Side-chain changes in a nanobody modelled against a Chloroflexota luciferase domain-containing protein

The target is a luciferase domain-containing protein from Chloroflexota, and the sequence used may be a single domain of it. The site spans a helix near the N terminus, the loop and strands that follow it, and part of a later helix. The binder is a 120-residue nanobody (VHH), numbered sequentially along its chain. Nothing here is measured: the structures are computed, and every effect on binding is at best a plausible estimate from a model.

Target sequence: MSVLNAQNQITAAVLSWEGASAVPHRFGGTEYRLGQRELGHIHGDHLVDIPFPSKVRAEIVAAGEAAPHHILPESGWVSFYLREASDIPRAIALLERSYHIALQQRRRRSSAESGS

Starting nanobody: DVQLVESGGGLVQAGGSLGLSCAASGTTFRVIRVGWYRQAPGKQREMVATSLSEELIRYADSAKGRFTISRDNAKNTVYLQMNSLKPEDTAVYYCNYVYQVTIYSVDRYWGQGTQVTVSS

Folding the sequences together gives this model.
Amino acid sequence: MSVLNAQNQITAAVLSWEGASAVPHRFGGTEYRLGQRELGHIHGDHLVDIPFPSKVRAEIVAAGEAAPHHILPESGWVSFYLREASDIPRAIALLERSYHIALQQRRRRSSAESGS
Amino acid sequence: DVQLVESGGGLVQAGGSLGLSCAASGTTFRVIRVGWYRQAPGKQREMVATSLSEELIRYADSAKGRFTISRDNAKNTVYLQMNSLKPEDTAVYYCNYVYQVTIYSVDRYWGQGTQVTVSS
Repeated sequence: MSVLNAQNQITAAVLSWEGASAVPHRFGGTEYRLGQRELGHIHGDHLVDIPFPSKVRAEIVAAGEAAPHHILPESGWVSFYLREASDIPRAIALLERSYHIALQQRRRRSSAESGS
Repeated sequence: DVQLVESGGGLVQAGGSLGLSCAASGTTFRVIRVGWYRQAPGKQREMVATSLSEELIRYADSAKGRFTISRDNAKNTVYLQMNSLKPEDTAVYYCNYVYQVTIYSVDRYWGQGTQVTVSS
């Protein structure tokens, strides 16, 4: 199952976020970053893998918004499968959540270094 | 290359309405995201509303239910209709365009800003 042109649409959305970048990922996929931090990646037009802090990941899986990662089910990663066109905005929303968490963690790291 | 012309700002009493517009010219690249941001004195710039591919619209909590972003693609113009204005909406409002240059790159452009002042 896949959604035609999902990789291009999701990549365009992520690139629109300030500080976000995209690079090639293995097997013709795309990896999304904030600086050196990975926000997630997409495999073709069918699967988006996204890392989260463990509490947030547990909430997402419990709410049925994504599945445990397909290879690393005990990790902070989730897998989101693209089966229909309405899954594109859902995948973008999950990636945006990862992006905002990454921004918050960047701000906390900067504040902690100044406060130490 | 790209020029953004904002208009519609001004002075209005609390409870009033204003419509902002931002016309873009000087590019043939596809616009993938448009938005309105604002900055009050002494504060950081904050998102007010963004529109990604027409159907993905986000609003700041402070704007939800009162402000509406819309687009006219034929005129390359984005609008912000602001209703039920409050003194805390006082800020310089900036439009933002993001367009795709390559599969892995975008360019971003900001307007010069238009002042919105809401009096009590």

In the starting model, the nanobody's CDR1 lies against Ala12 and Ser16 on the target's first helix. CDR2 reaches Ala13 and, on the later helix, Ile92 and Glu96. CDR3 runs from Leu15 and the loop at Trp17 to the strand bearing Ala22 and Pro24. Each round is compared with the parent sequence, meaning the best design up to that point. All changes are in the nanobody.

Round 1. L52M+V98I+V106T lowers predicted affinity, and the parent sequence is kept. In the parent, Leu52 of CDR2 rests on the target's Ala13 and Ile92, while in CDR3 Val98 meets Ser16 and Val106 meets Leu15. The variant cannot be placed reliably on the target, so its contacts are unknown. A polar threonine may suit Leu15 less well than valine does, but the effects of the three changes cannot be separated.

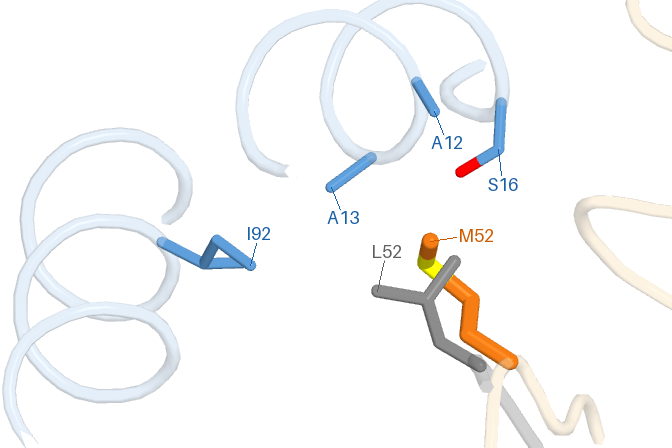
L52M beside target residues Ala12, Ala13, Ser16 and Ile92, with the old side chain in gray, the new one in orange and the target's residues in blue. These views use one predicted model apiece and draw its polar contacts as dashes; the text counts only contacts that most of the models share.

Round 2. R108Y is a poorer predicted binder and is set aside. Arg108, in CDR3, hydrogen-bonds to the target backbone at Leu15, Ser16 and Trp17, where the helix gives way to a loop. Carbonyl oxygens exposed at the end of a helix are natural partners for a guanidinium group, and a tyrosine hydroxyl probably cannot serve them in the same way. No dependable binding geometry emerges for the variant.

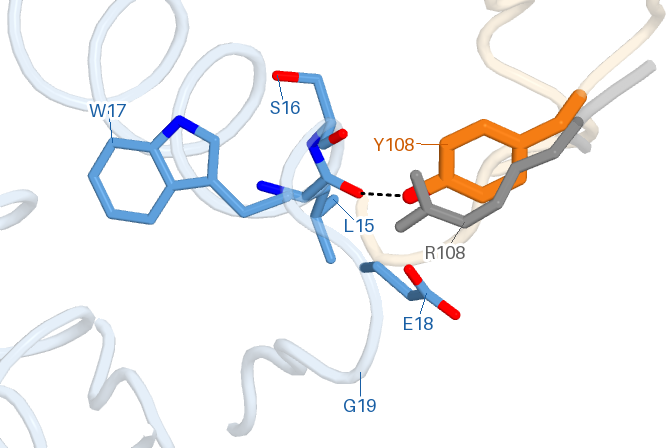
R108Y and the target segment from Leu15 to Gly19.

Round 3. R33Q+V98Y+S105I is disfavored by the calculation and is not retained. The parent's Arg33, in CDR1, lies against the target's Ser16 and hydrogen-bonds to its backbone. Val98 also touches Ser16, whereas Ser105 in CDR3 only grazes Leu15. Two side chains facing the same serine thus change at once, one losing its charge and the other gaining bulk. The variant's position is uncertain, and this round alone singles out no cause.

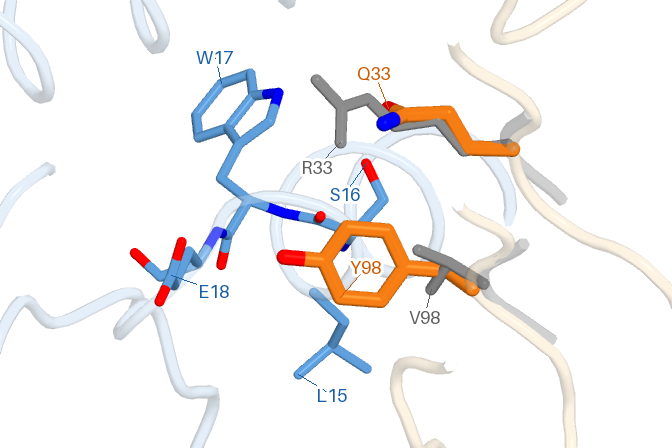
R33Q and V98Y near target residues Leu15, Ser16, Trp17 and Glu18, with the variant superimposed on the parent's pose.

Round 4. With I32N+L56F+R58N, predicted affinity falls, so the parent sequence stands. Ile32 of CDR1 covers the target's Ala12 and Ser16. In CDR2, Leu56 brushes Pro89 and Ile92, and Arg58 both lies along Glu96 and forms a salt bridge with it. Asparagine offers neither isoleucine's nonpolar surface nor arginine's charge. Either loss could matter, as could the larger ring at 56, but the model gives no trustworthy complex in which to check.

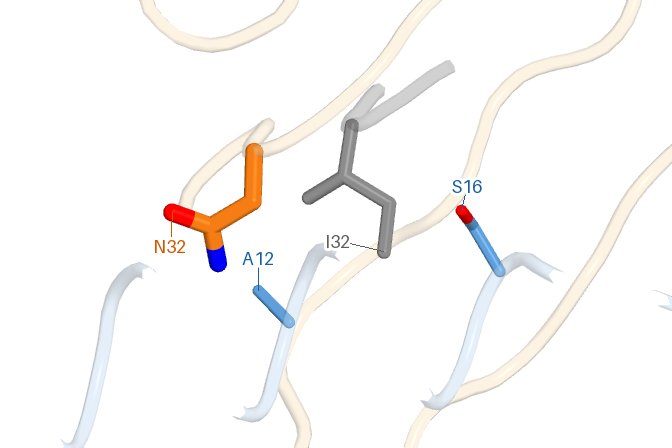
I32N next to Ala12 and Ser16 of the target.

Round 5. L56R is predicted to bind worse and is dropped. Leu56 makes only marginal contact with the target's Pro89 and Ile92, and the arginine variant has no well-defined placement. A charged group may be unwelcome beside these nonpolar residues, even with Glu96 nearby, although such light contact explains little.

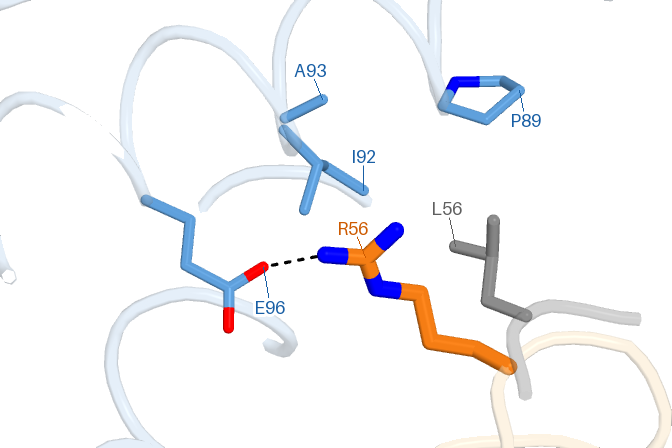
L56R with target residues Pro89, Ile92, Ala93 and Glu96.

Round 6. V98Y, now on its own, gives lower predicted affinity and is discarded. The compact Val98 sits against the target's Ser16, and with tyrosine in its place the model settles on no clear complex. The ring may be too large for the space beside the helix. This change could therefore have contributed to the result of round 3, without clearing the other two.

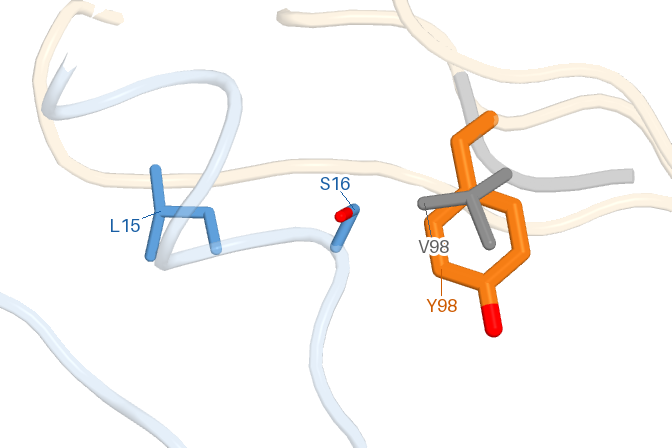
V98Y facing Leu15 and Ser16 of the target.

Round 7. For R108T, predicted affinity is lower, and arginine stays. Threonine can donate a hydrogen bond, but it is probably far too short to reach the target backbone that Arg108 engages from Leu15 to Trp17. How the variant would sit on the target is unresolved.

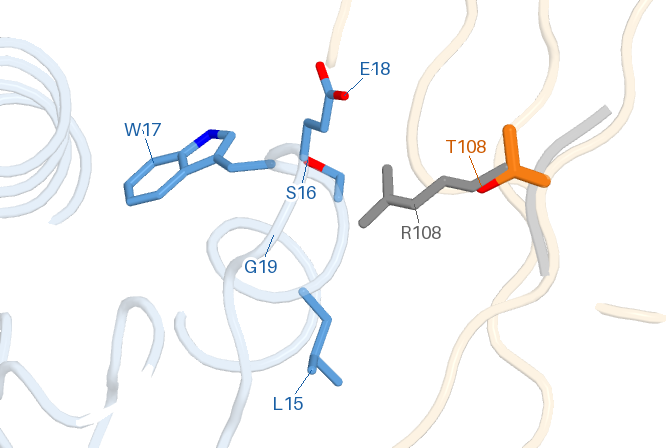
R108T near the target's Leu15, Ser16, Trp17, Glu18 and Gly19.

Round 8. R108L is disfavored by the calculation, leaving the parent sequence unchanged. Leucine mimics part of arginine's aliphatic stem but has no side-chain donor for the same stretch of target backbone, and again no reliable arrangement is found. Taken with the tyrosine and threonine variants, this suggests that the position needs a long side chain ending in a charged, hydrogen-bonding group.

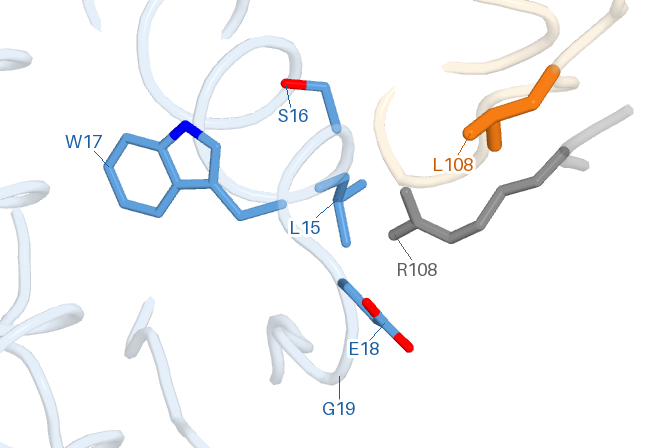
R108L alongside target residues Leu15 through Gly19.

Round 9. Y104N makes a poorer predicted binder and is not adopted. Tyr104, in CDR3, lies over Ala22 and Pro24 on a strand of the target. Aromatic rings often stack well against proline, and a small polar amide would likely leave much of this patch uncovered. The variant cannot be positioned with any certainty.

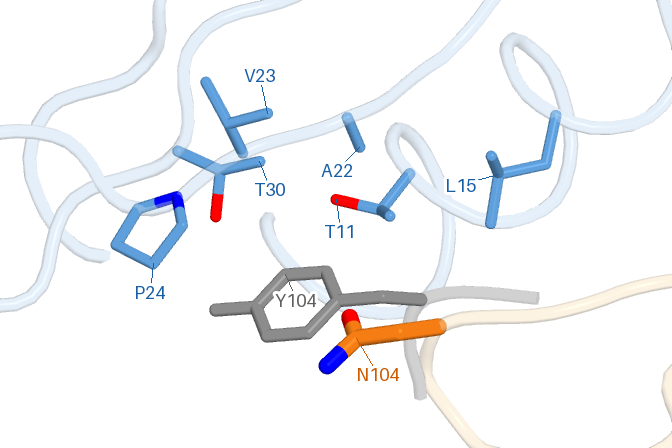
Y104N with the target's Ala22, Val23 and Pro24 and nearby Thr11, Leu15 and Thr30.

Round 10. R58K+Y104R+R108P is predicted to bind worse, and none of the three is kept. The changes affect the parent's salt bridge to the target's Glu96, its ring contact with Ala22 and Pro24, and its hydrogen bonds to the backbone from Leu15 to Trp17. Lysine preserves the charge at 58, but arginine puts a charge over a nonpolar patch, and proline has no donor and constrains the loop. With no credible model of the complex, the share of each is unknown.

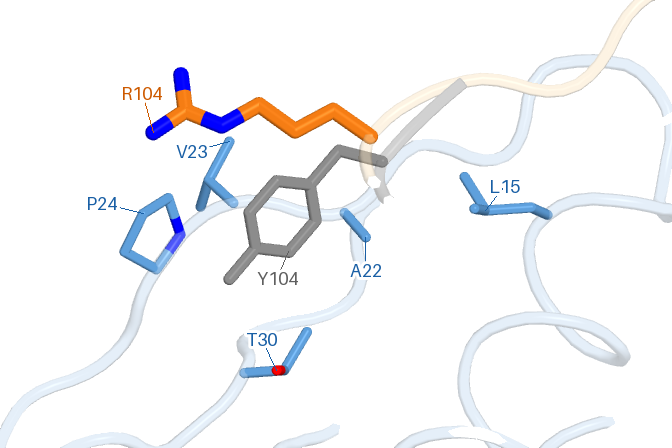
Y104R near target residues Leu15, Ala22, Val23, Pro24 and Thr30, with the variant overlaid on the parent's pose.

Round 11. Q100R raises predicted affinity and becomes the parent sequence. Gln100, in CDR3, only skims the target's Ala12 and Leu15. Arg100 lies against Ala12 and hydrogen-bonds to both the side chain and the backbone of Asn8, one helical turn earlier. Its greater length presumably lets the stem cover the alanine while the tip reaches a polar partner. Elsewhere, Arg58 gives up its packing against Glu96, though not the salt bridge.

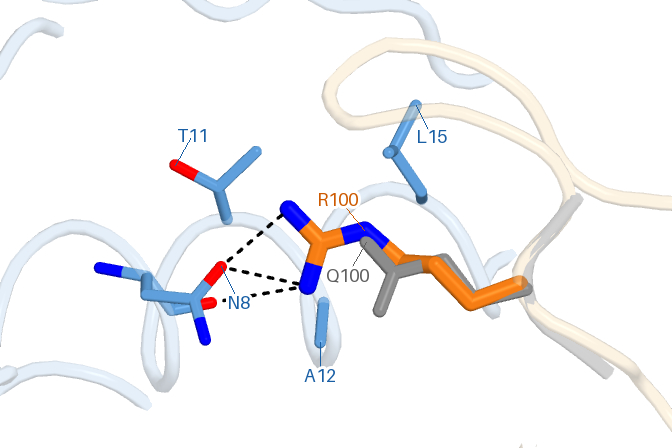
Q100R beside Asn8, Thr11, Ala12 and Leu15 of the target.

Round 12. With Y104H, predicted affinity falls sharply, and tyrosine is retained. In the current parent, Tyr104 covers the target's Val23 as well as Ala22 and Pro24. The histidine variant yields no convincing bound structure. Its ring is smaller and more polar, so aromatic character alone appears insufficient for this patch.

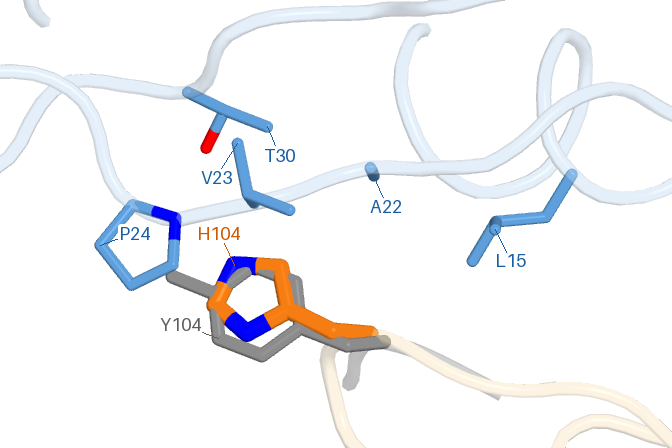
Y104H with target residues Leu15, Ala22, Val23, Pro24 and Thr30.

Round 13. R33K+I57L+S105T is favored by the calculation, and all three changes are carried forward. Lys33 still rests on the target's Ser16 but lacks the backbone hydrogen bond that Arg33 makes. Position 57 in CDR2 has no persistent target contact with either side chain, and Thr105 touches Leu15 as lightly as Ser105 does. The contacts do not explain the gain, and no single change can be credited. The hydrogen bond from position 33 does appear dispensable in this setting.

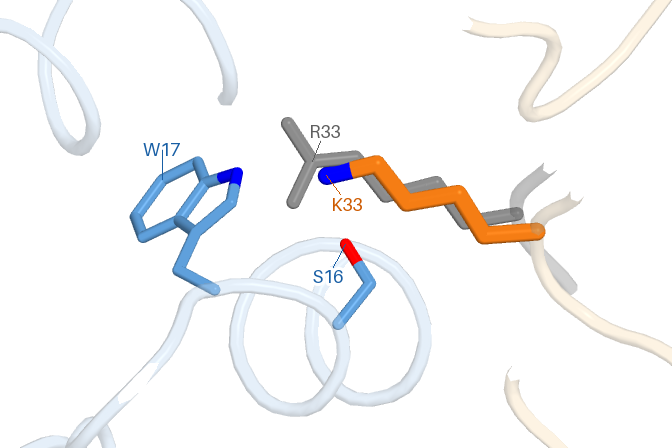
R33K next to the target's Ser16 and Trp17.

Round 14. Y104I is a much poorer predicted binder and is left behind. Ile104 keeps contact with the target's Ala22 and Pro24 but loses Val23. A branched aliphatic side chain may fit the strand less well than a broad, flat ring, so being nonpolar does not seem to be enough either. The small change in contacts accounts only partly for so large a drop.

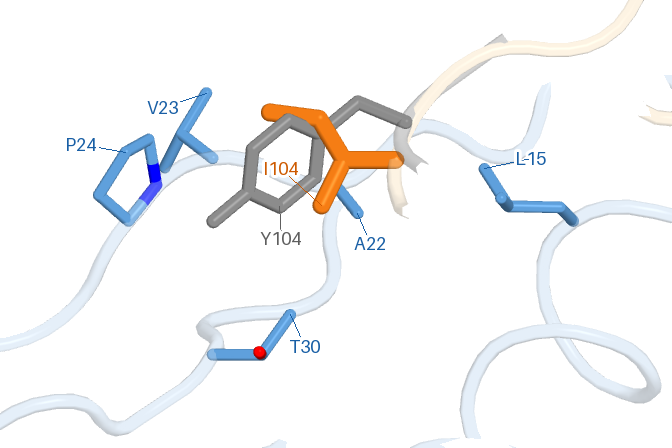
Y104I near Leu15, Ala22, Val23, Pro24 and Thr30 of the target.

Round 15. For I103F, predicted affinity is higher, and the change joins the parent sequence. Ile103, in CDR3, has only glancing contact with the target's Thr11 and Leu15. Phe103 nestles against Gln7, Asn8 and Thr11 on the helix and reaches Thr30 on a strand. Although these residues are polar, their methylene and methyl groups offer surface for a ring, which probably fills space that isoleucine leaves open.

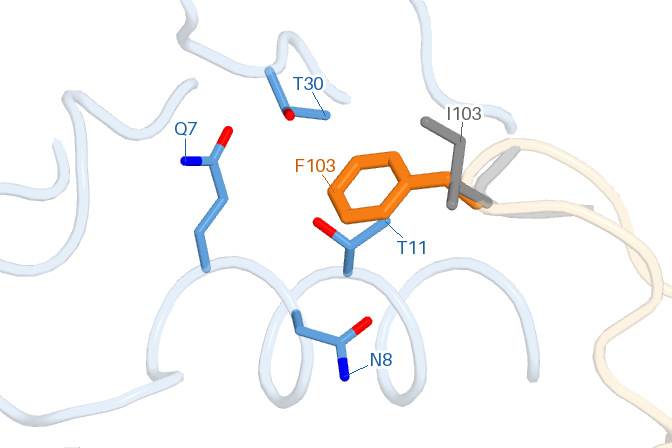
I103F among target residues Gln7, Asn8, Thr11 and Thr30.

Round 16. Y104A is predicted to bind worse and is not taken up. Where Tyr104 spans the target's Ala22, Val23 and Pro24, Ala104 only brushes Leu15 and Ala22, consistent with a need for the large ring. The decline is milder than with histidine or isoleucine. The contacts do not explain that order, and those comparisons involve different parents.

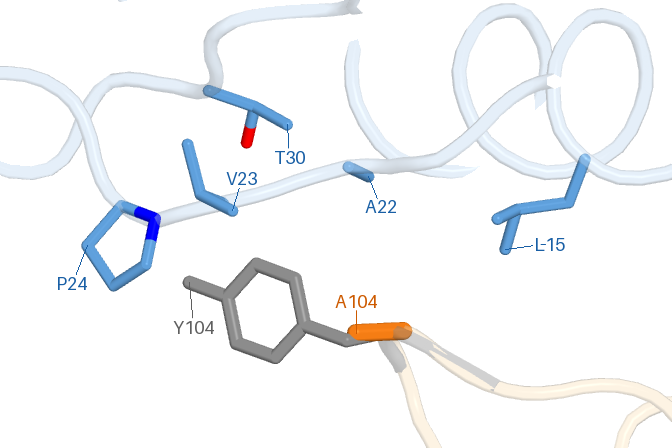
Y104A with the target's Leu15, Ala22, Val23, Pro24 and Thr30.

The best design overall is that of round 15, which carries R33K+I57L+Q100R+I103F+S105T. Its predicted affinity is far higher than that of the starting nanobody, and its interface is modelled with moderate confidence.

Final nanobody: DVQLVESGGGLVQAGGSLGLSCAASGTTFRVIKVGWYRQAPGKQREMVATSLSEELLRYADSAKGRFTISRDNAKNTVYLQMNSLKPEDTAVYYCNYVYRVTFYTVDRYWGQGTQVTVSS

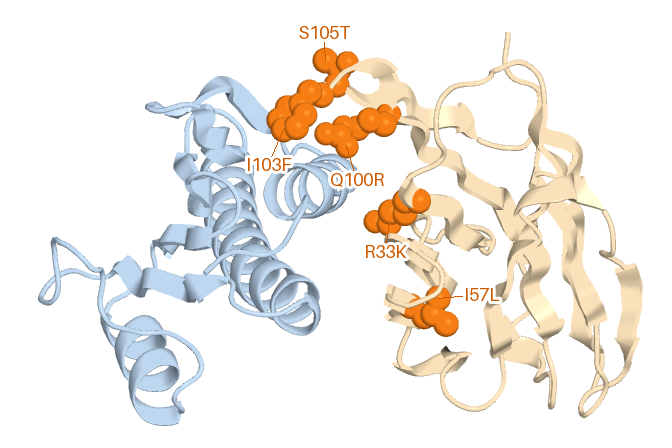
The whole final complex, with the target in pale blue, the nanobody in pale orange and the side chains that differ from the start as orange spheres.

Against this target, the predictions favor an interface carried mainly by CDR3. They favor arginine at 108 for the target backbone from Leu15 to Trp17, and a long hydrogen-bond donor, arginine, at 100 for Asn8 and Ala12. They also favor neighboring aromatic rings: phenylalanine at 103 against Gln7, Asn8, Thr11 and Thr30, and tyrosine at 104 over Ala22, Val23 and Pro24. In support, the nanobody's nonpolar Ile32, Leu52 and Val106 meet the target's Ala12, Ala13 and Leu15, respectively, while Lys33 rests on Ser16 and Arg58 pairs with Glu96. These supporting positions are changed only in combinations, so their individual requirements are less certain. The predictions argue against a bulky ring at 98, arginine at 56, and every tested replacement of Tyr104 or Arg108.